The target was a KARI N-terminal Rossmann domain-containing protein from Bacillaceae, possibly represented by a single domain.

Target sequence: MIKQRDSEDLIHLYFRNKTVAIIGYDEQGYQHAKKLREMNAEVLVVLREGTEDVHWKKEGFEVISVWEAVDRAHILQVW

The site combined helix, loop and strand residues and offered both charged side chains and exposed backbone to the binder, a nanobody.

Starting binder: EVQLVESGGGVVQPGGSLRLSCVASRITFGSISQAWYRQTPGNQRDWLATIYSSGSASYADSVKGRFTVSRDNAKNTVYLQMNSLRPEDTALYYCRDHKYGYWGQGTLVTVSS

Here is the predicted structure of the unmutated complex.
């Protein structure tokens, strides 16, 4: 039987050493990116054209194209 | 305790170059990004550059083409190569890790004729 803590450990193990591209444009996507980084995932971000990207870059999130996301990511997530 | 230590600051004439180093202890750099910032009196810290875990980098427009960030994961060190320095680059320079959000104590760069 999997307890909630054990389930969280399995989620962390799943994302560890994965490259995750987040296709998202809002605060929920940003908070999710931070959580994934805490799980030791490499996090890449695809932003809508015209979206200000400095906040992402200065916080260590590489902003890429959708084409580069398809090439580099193990997991794609839409937020 | 995690410590980030910047070094390499000094006094240089306009047009000169300096290389700053940021050495981390008690963390492993290999999969985390780091950034460089600078601060002048009375102002907030300005973001300059980020080096990502991939080895790619992004730069603020004010330093693009003059500054290059790089890293040596074996030495747990991030570098900032600063070329074509101007008096406006005079500031206290900090590095920051993105996993824990720690800052170093800074290294002073003075560009003066």

All structures and binding outcomes described here were computed, and none was measured. Numbering runs sequentially along each chain, without an antibody scheme.

Initially, binder Ser33, Tyr37, Thr50 and His98 hydrogen-bonded to the target backbone between Lys57 and Gly60, while binder Trp47 and Tyr52 lay against this stretch and its neighbours. The starting design served as the first lead, and every mutation was made in the binder.

## Variant 1

Asparagine in place of Ser31 and of Thr50 gave a large loss in predicted affinity. Ser31 in CDR1 had lacked a stable contact, whereas Thr50 in CDR2 had hydrogen-bonded to the backbone of target Lys57. The variant could not be placed reliably, so its contacts offered no explanation.

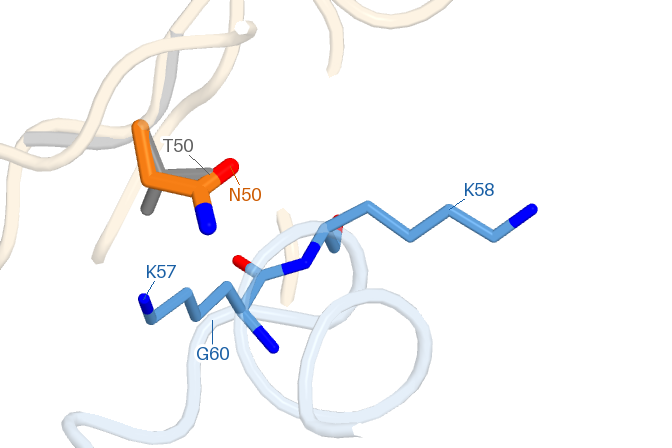
Asparagine in place of Thr50, overlaid on the earlier pose, with the old side chain gray, the new one orange and target Lys57, Lys58 and Gly60 blue. Throughout, dashed lines are the polar contacts of just the one model drawn; a bond that most other predictions lack is treated as absent in the text.

## Variant 2

With arginine in place of Tyr52 and threonine in place of Ser53, predicted affinity fell far below the current lead's. Tyr52 had covered target Gly60, Phe61 and Glu62, and Ser53 had hydrogen-bonded to target Glu42. No dependable pose emerged; flexible arginine may substitute poorly for a flat ring.

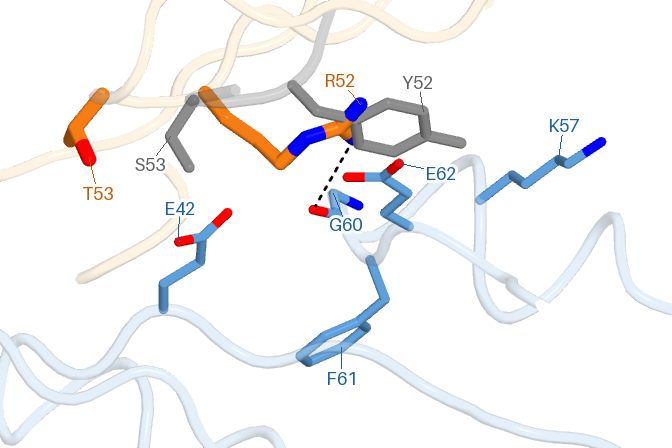
Arginine in place of Tyr52 and threonine in place of Ser53, near target Glu42 and Phe61.

## Variant 3

Introduced into the current lead, asparagine in place of Tyr52, phenylalanine in place of Ser56, aspartate in place of His98 and arginine in place of Lys99 greatly weakened predicted binding. The pose became uncertain. Besides removing the Tyr52 ring, the mutations put an acid where His98 had touched target Glu59, possibly causing repulsion.

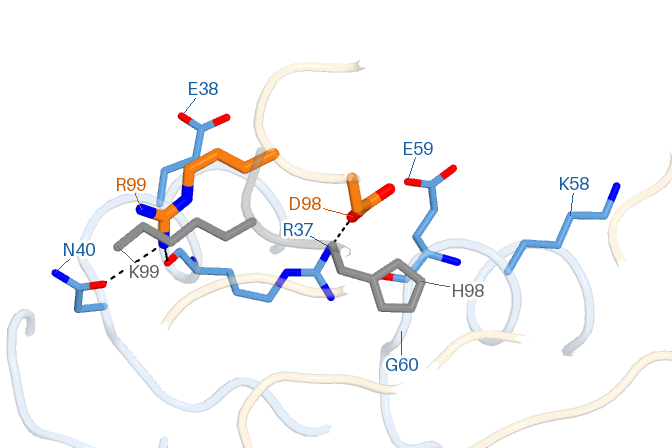
Aspartate in place of His98 and arginine in place of Lys99, near target Asn40 and Glu59.

## Variant 4

Within the binder, phenylalanine in place of Tyr52 and threonine in place of Arg96 sharply decreased computed affinity. They removed the tyrosine hydroxyl and the CDR3 salt bridge to target Glu59. No reliable complex was obtained, and the two effects could not be separated.

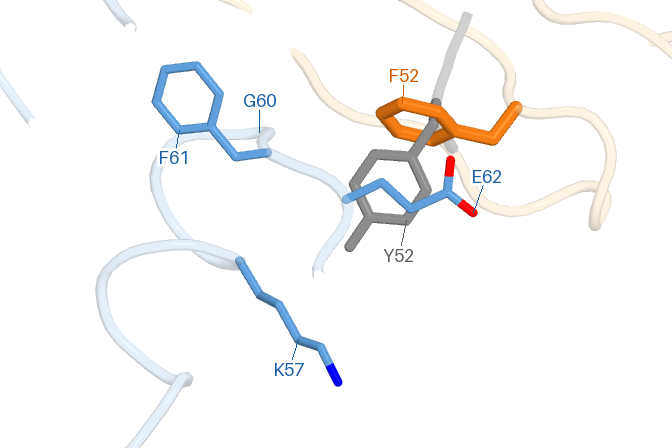
Phenylalanine in place of Tyr52, near target Gly60, Phe61 and Glu62.

## Variant 5

Glycine in place of Ser33, glutamate in place of Ser53, alanine in place of Ser56 and threonine in place of Ser58 led to a large predicted affinity loss. The binding geometry was unresolved. Glycine lacks a side chain to offer target Gly60, and glutamate may have been repelled by target Glu42, the former partner of Ser53.

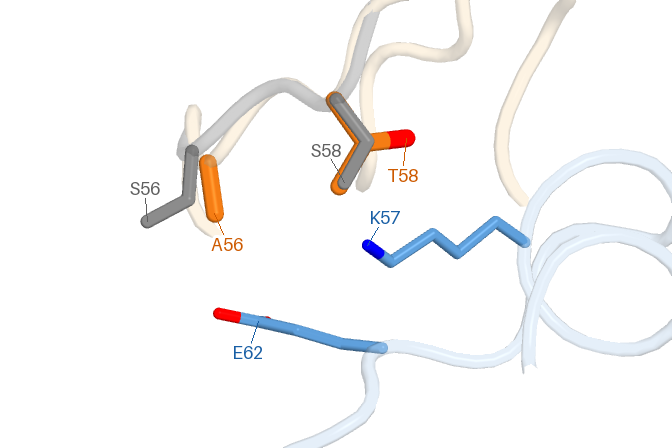
Threonine in place of Ser58 and alanine in place of Ser56, overlaid on the earlier pose near target Lys57 and Glu62.

## Variant 6

With lysine in place of Ser53 and arginine in place of Lys99, predicted affinity improved over the current lead. Lys53 rested against target Glu42, giving up serine's hydrogen bond but bringing a complementary charge. Arg99 kept the hydrogen bond to target Asn40 and added one to the backbone of target Arg37, as its branched guanidinium group allows. Either mutation could have helped, and both were carried forward.

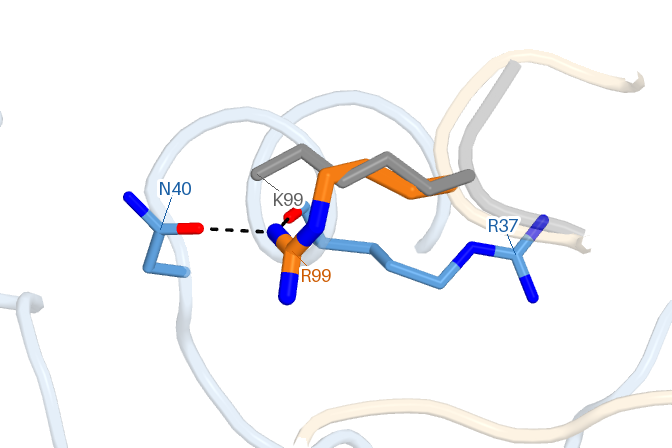
Arginine in place of Lys99, near target Arg37 and Asn40.

## Variant 7

Introduced into the current lead, phenylalanine in place of Tyr52, threonine in place of Lys53, glycine in place of Ser58 and lysine in place of Arg99 produced a large loss in modelled binding. The set removed both recently adopted residues, the tyrosine hydroxyl and a side chain touching target Lys57. Without a trustworthy pose, the cause remained open.

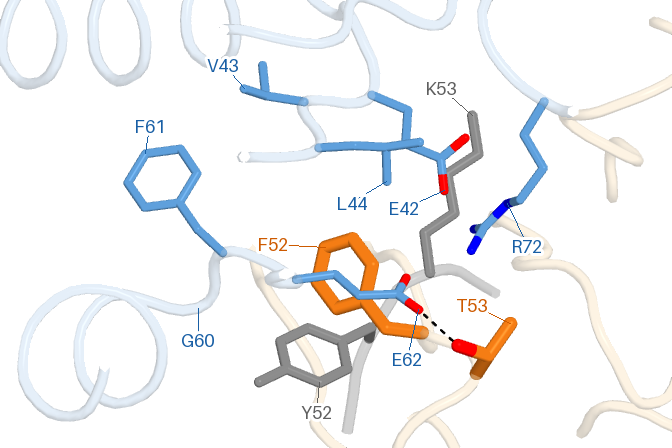
Phenylalanine in place of Tyr52 and threonine in place of Lys53, near target Glu42, Phe61 and Glu62.

## Variant 8

Within the binder, serine in place of Ala35, asparagine in place of Thr50, isoleucine in place of Ser56 and aspartate in place of Ser58 increased predicted affinity. Asp58 formed a salt bridge with target Lys57, while Asn50 preserved the hydrogen bond to that residue's backbone and also met target Gly60. Ser35 and Ile56 only grazed the surface.

Elsewhere, binder Ser31 and Ile32 engaged target Asn40, and binder Tyr52 gained a hydrogen bond to the backbone of target Phe61. Binder Ser54 lost its bond to target Glu62, and binder Ser33 and Tyr52 their packing against target Gly60. The salt bridge was a plausible contributor, though never isolated. All four mutations were kept.

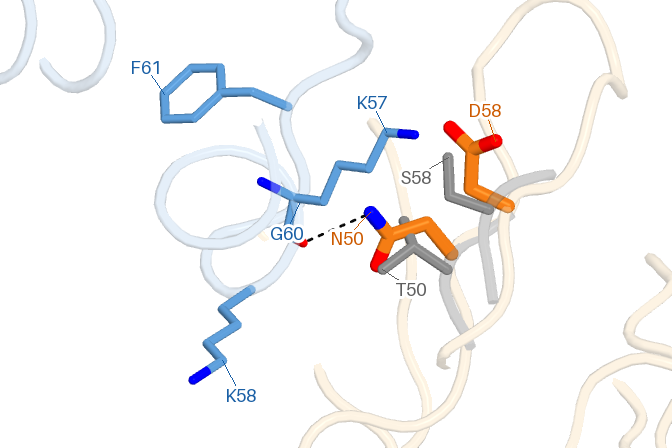
Asparagine in place of Thr50 and aspartate in place of Ser58, near target Lys57 and Gly60.

## Variant 9

Threonine in place of Ser33, glycine in place of Lys53, proline in place of Ile56 and glutamine in place of Asp58 gave a steep drop in predicted affinity. No credible pose remained. Charges facing target Glu42 and Lys57 were removed, and glycine and proline may also have reshaped CDR2.

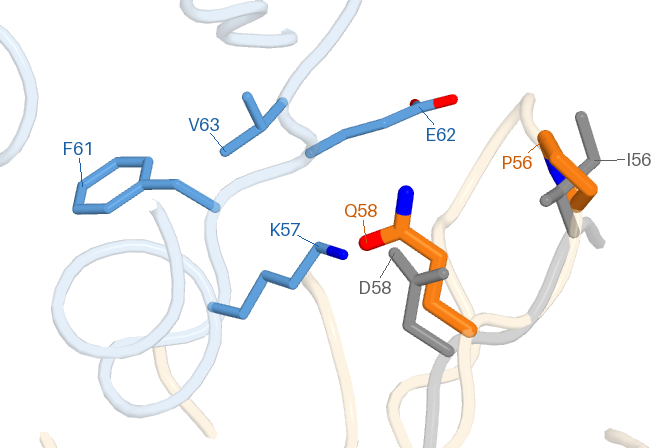
Glutamine in place of Asp58 and proline in place of Ile56, near target Lys57 and Glu62.

## Variant 10

With glutamine in place of Arg99 and histidine in place of Tyr100, predicted affinity stayed about level with the current lead. In that lead, Arg99 had hydrogen-bonded to the backbone of target Glu38 and touched target Asn40, while Tyr100 leaned on Glu38. Gln99 kept only packing against Glu38, His100 made no lasting contact, and binder Trp47 left target Val54. The lost contacts apparently mattered little, but the mutations were not adopted.

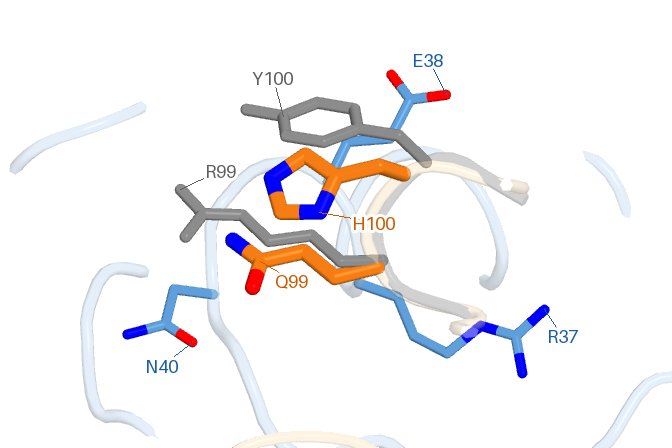
Glutamine in place of Arg99 and histidine in place of Tyr100, near target Glu38 and Asn40.

## Variant 11

Introduced into the current lead, phenylalanine in place of Ser33, glutamate in place of Asn50, arginine in place of Tyr52 and glycine in place of Arg96 severely reduced predicted binding. The first three positions had hydrogen-bonded to the target backbone at Gly60, Lys57 and Phe61, respectively. New bulk and charge may have disrupted that close fit, although the pose was too uncertain to tell.

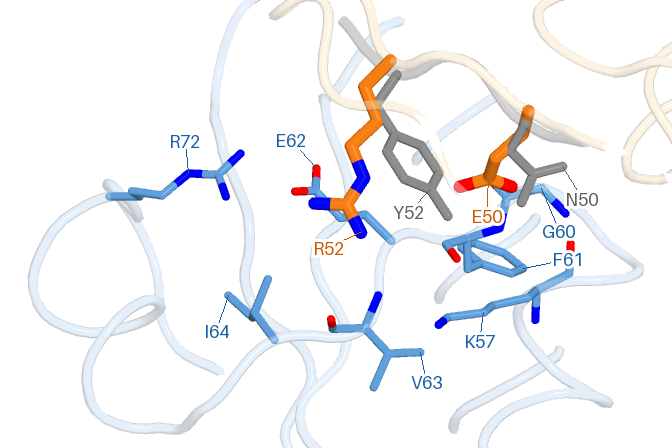
Arginine in place of Tyr52 and glutamate in place of Asn50, overlaid on the earlier pose near target Lys57, Gly60 and Phe61.

## Variant 12

Within the binder, aspartate in place of Lys53 and phenylalanine in place of Tyr100 greatly decreased modelled affinity. Asp53 still lay against target Glu42, now pairing like charges, and Phe100 lost touch with target Glu38. The binder shifted, shedding contacts with target Asn40, Val54 and Gly60. Repulsion seemed the likelier cause, since variant 10 had tolerated losing the Tyr100 contact.

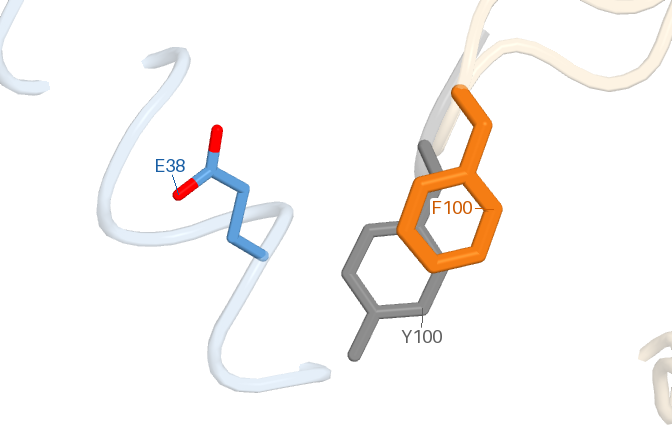
Phenylalanine in place of Tyr100, near target Glu38.

## Variant 13

Glycine in place of Ser33 and leucine in place of Asn50 resulted in a large predicted affinity loss. The original residues had hydrogen-bonded to the backbone of target Gly60 and Lys57. No pose was well supported, but leucine's nonpolar side chain may have left a target backbone group without a partner.

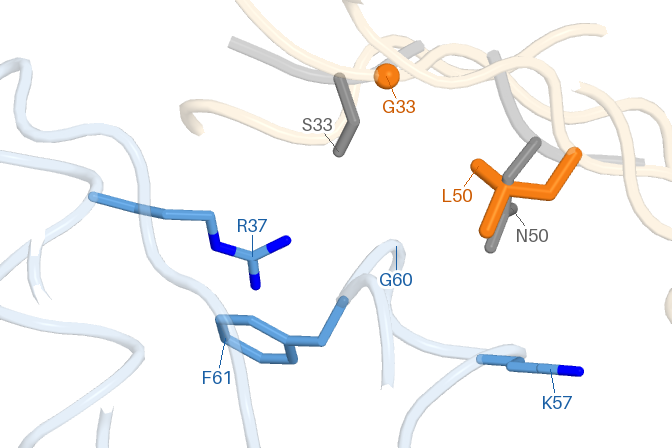
Leucine in place of Asn50 and glycine in place of Ser33, near target Lys57 and Gly60.

## Variant 14

With isoleucine in place of Ser35 and tyrosine in place of Arg99, computed affinity was much lower than the current lead's. Ile35 pressed more closely on target Gly60, and Tyr99 hydrogen-bonded to target Asn40 but lacked arginine's contacts with target Glu38. Binder Ser31 and Ile32 lost their contacts with Asn40, and Ile32 also left target Arg37, suggesting that the new side chains displaced CDR1.

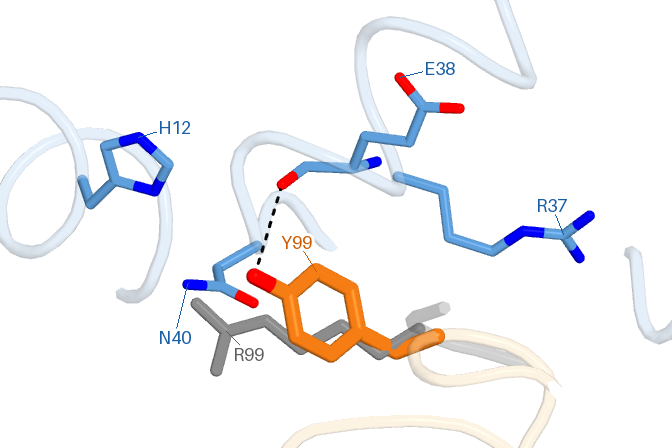
Tyrosine in place of Arg99, near target Arg37, Glu38 and Asn40.

## Variant 15

Introduced into the current lead, leucine in place of Ser31 and glutamine in place of Ser33 produced a gain in predicted binding. The longer Gln33 kept the hydrogen bond to the backbone of target Gly60 and added packing there. Leu31 gave up serine's bond to target Asn40 and found no stable partner, but binder Phe29 settled against target Arg16 and Asn40, and binder Ile32 moved from target Arg37 to Glu42.

A better-seated CDR1 may have outweighed losing binder Arg96's salt bridge to target Glu59 and binder Trp47's contact with target Val54. Both mutations were retained.

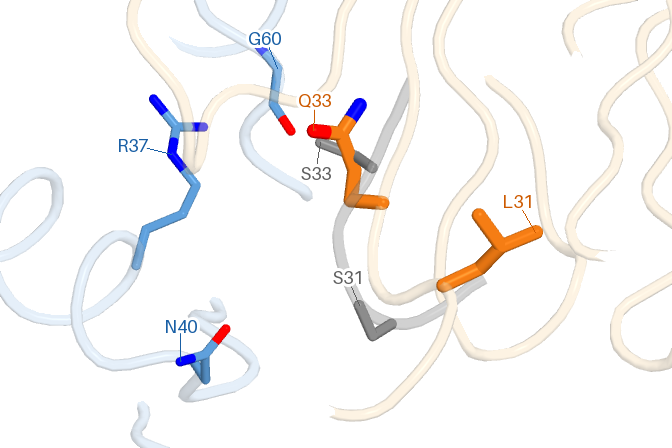
Glutamine in place of Ser33 and leucine in place of Ser31, near target Asn40 and Gly60.

## Variant 16

Within the binder, lysine in place of Tyr52 and leucine in place of Arg99 sharply lowered predicted affinity. The ring lying against target Phe61 and Glu62 was removed, and leucine's side chain could not reproduce arginine's hydrogen bond to target Asn40. The complex was unresolved, but the tolerance of glutamine at position 99 pointed tentatively to the loss of Tyr52.

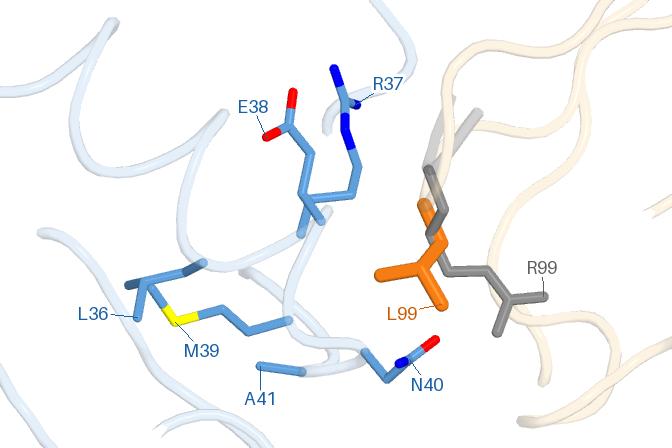
Leucine in place of Arg99, overlaid on the earlier pose near target Arg37 and Asn40.

## Final design and target preferences

Variant 15 was the best design, with predicted binding far better than the starting nanobody's. It carried Leu31, Gln33, Ser35, Asn50, Lys53, Ile56, Asp58 and Arg99, and its interface was modelled with confidence.

Final binder: EVQLVESGGGVVQPGGSLRLSCVASRITFGLIQQSWYRQTPGNQRDWLANIYKSGIADYADSVKGRFTVSRDNAKNTVYLQMNSLRPEDTALYYCRDHRYGYWGQGTLVTVSS

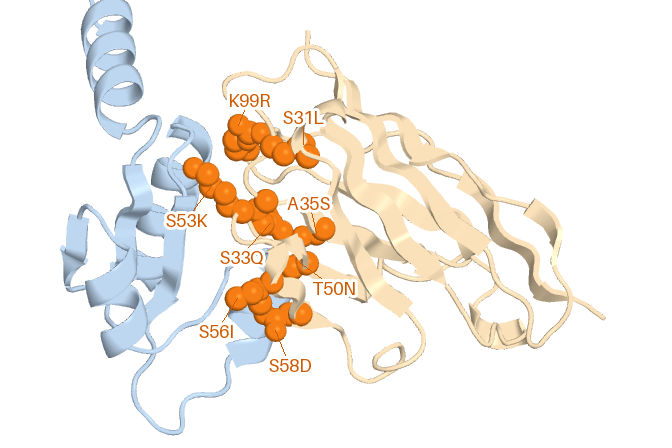
The final complex, with the target pale blue, the binder pale orange and side chains differing from the start as orange spheres.

The predictions favored hydrogen bonds to the target backbone from Lys57 to Phe61, supplied by binder amides Gln33 and Asn50 and aromatic residues Tyr37, Trp47, Tyr52 and His98. Around this core they favored complementary charges, with binder Asp58 facing target Lys57 and binder Lys53 facing target Glu42. Near target Asn40, they favored nonpolar binder Phe29 and Ile32 and a long polar side chain, arginine or glutamine, at position 99.

Because mutations always came in groups, these individual preferences remained inferences. The predictions argued most consistently against replacing binder Tyr52, and also against an acid at position 53, glycine at 33, leucine or glutamate at 50, and isoleucine at 35 combined with tyrosine at 99.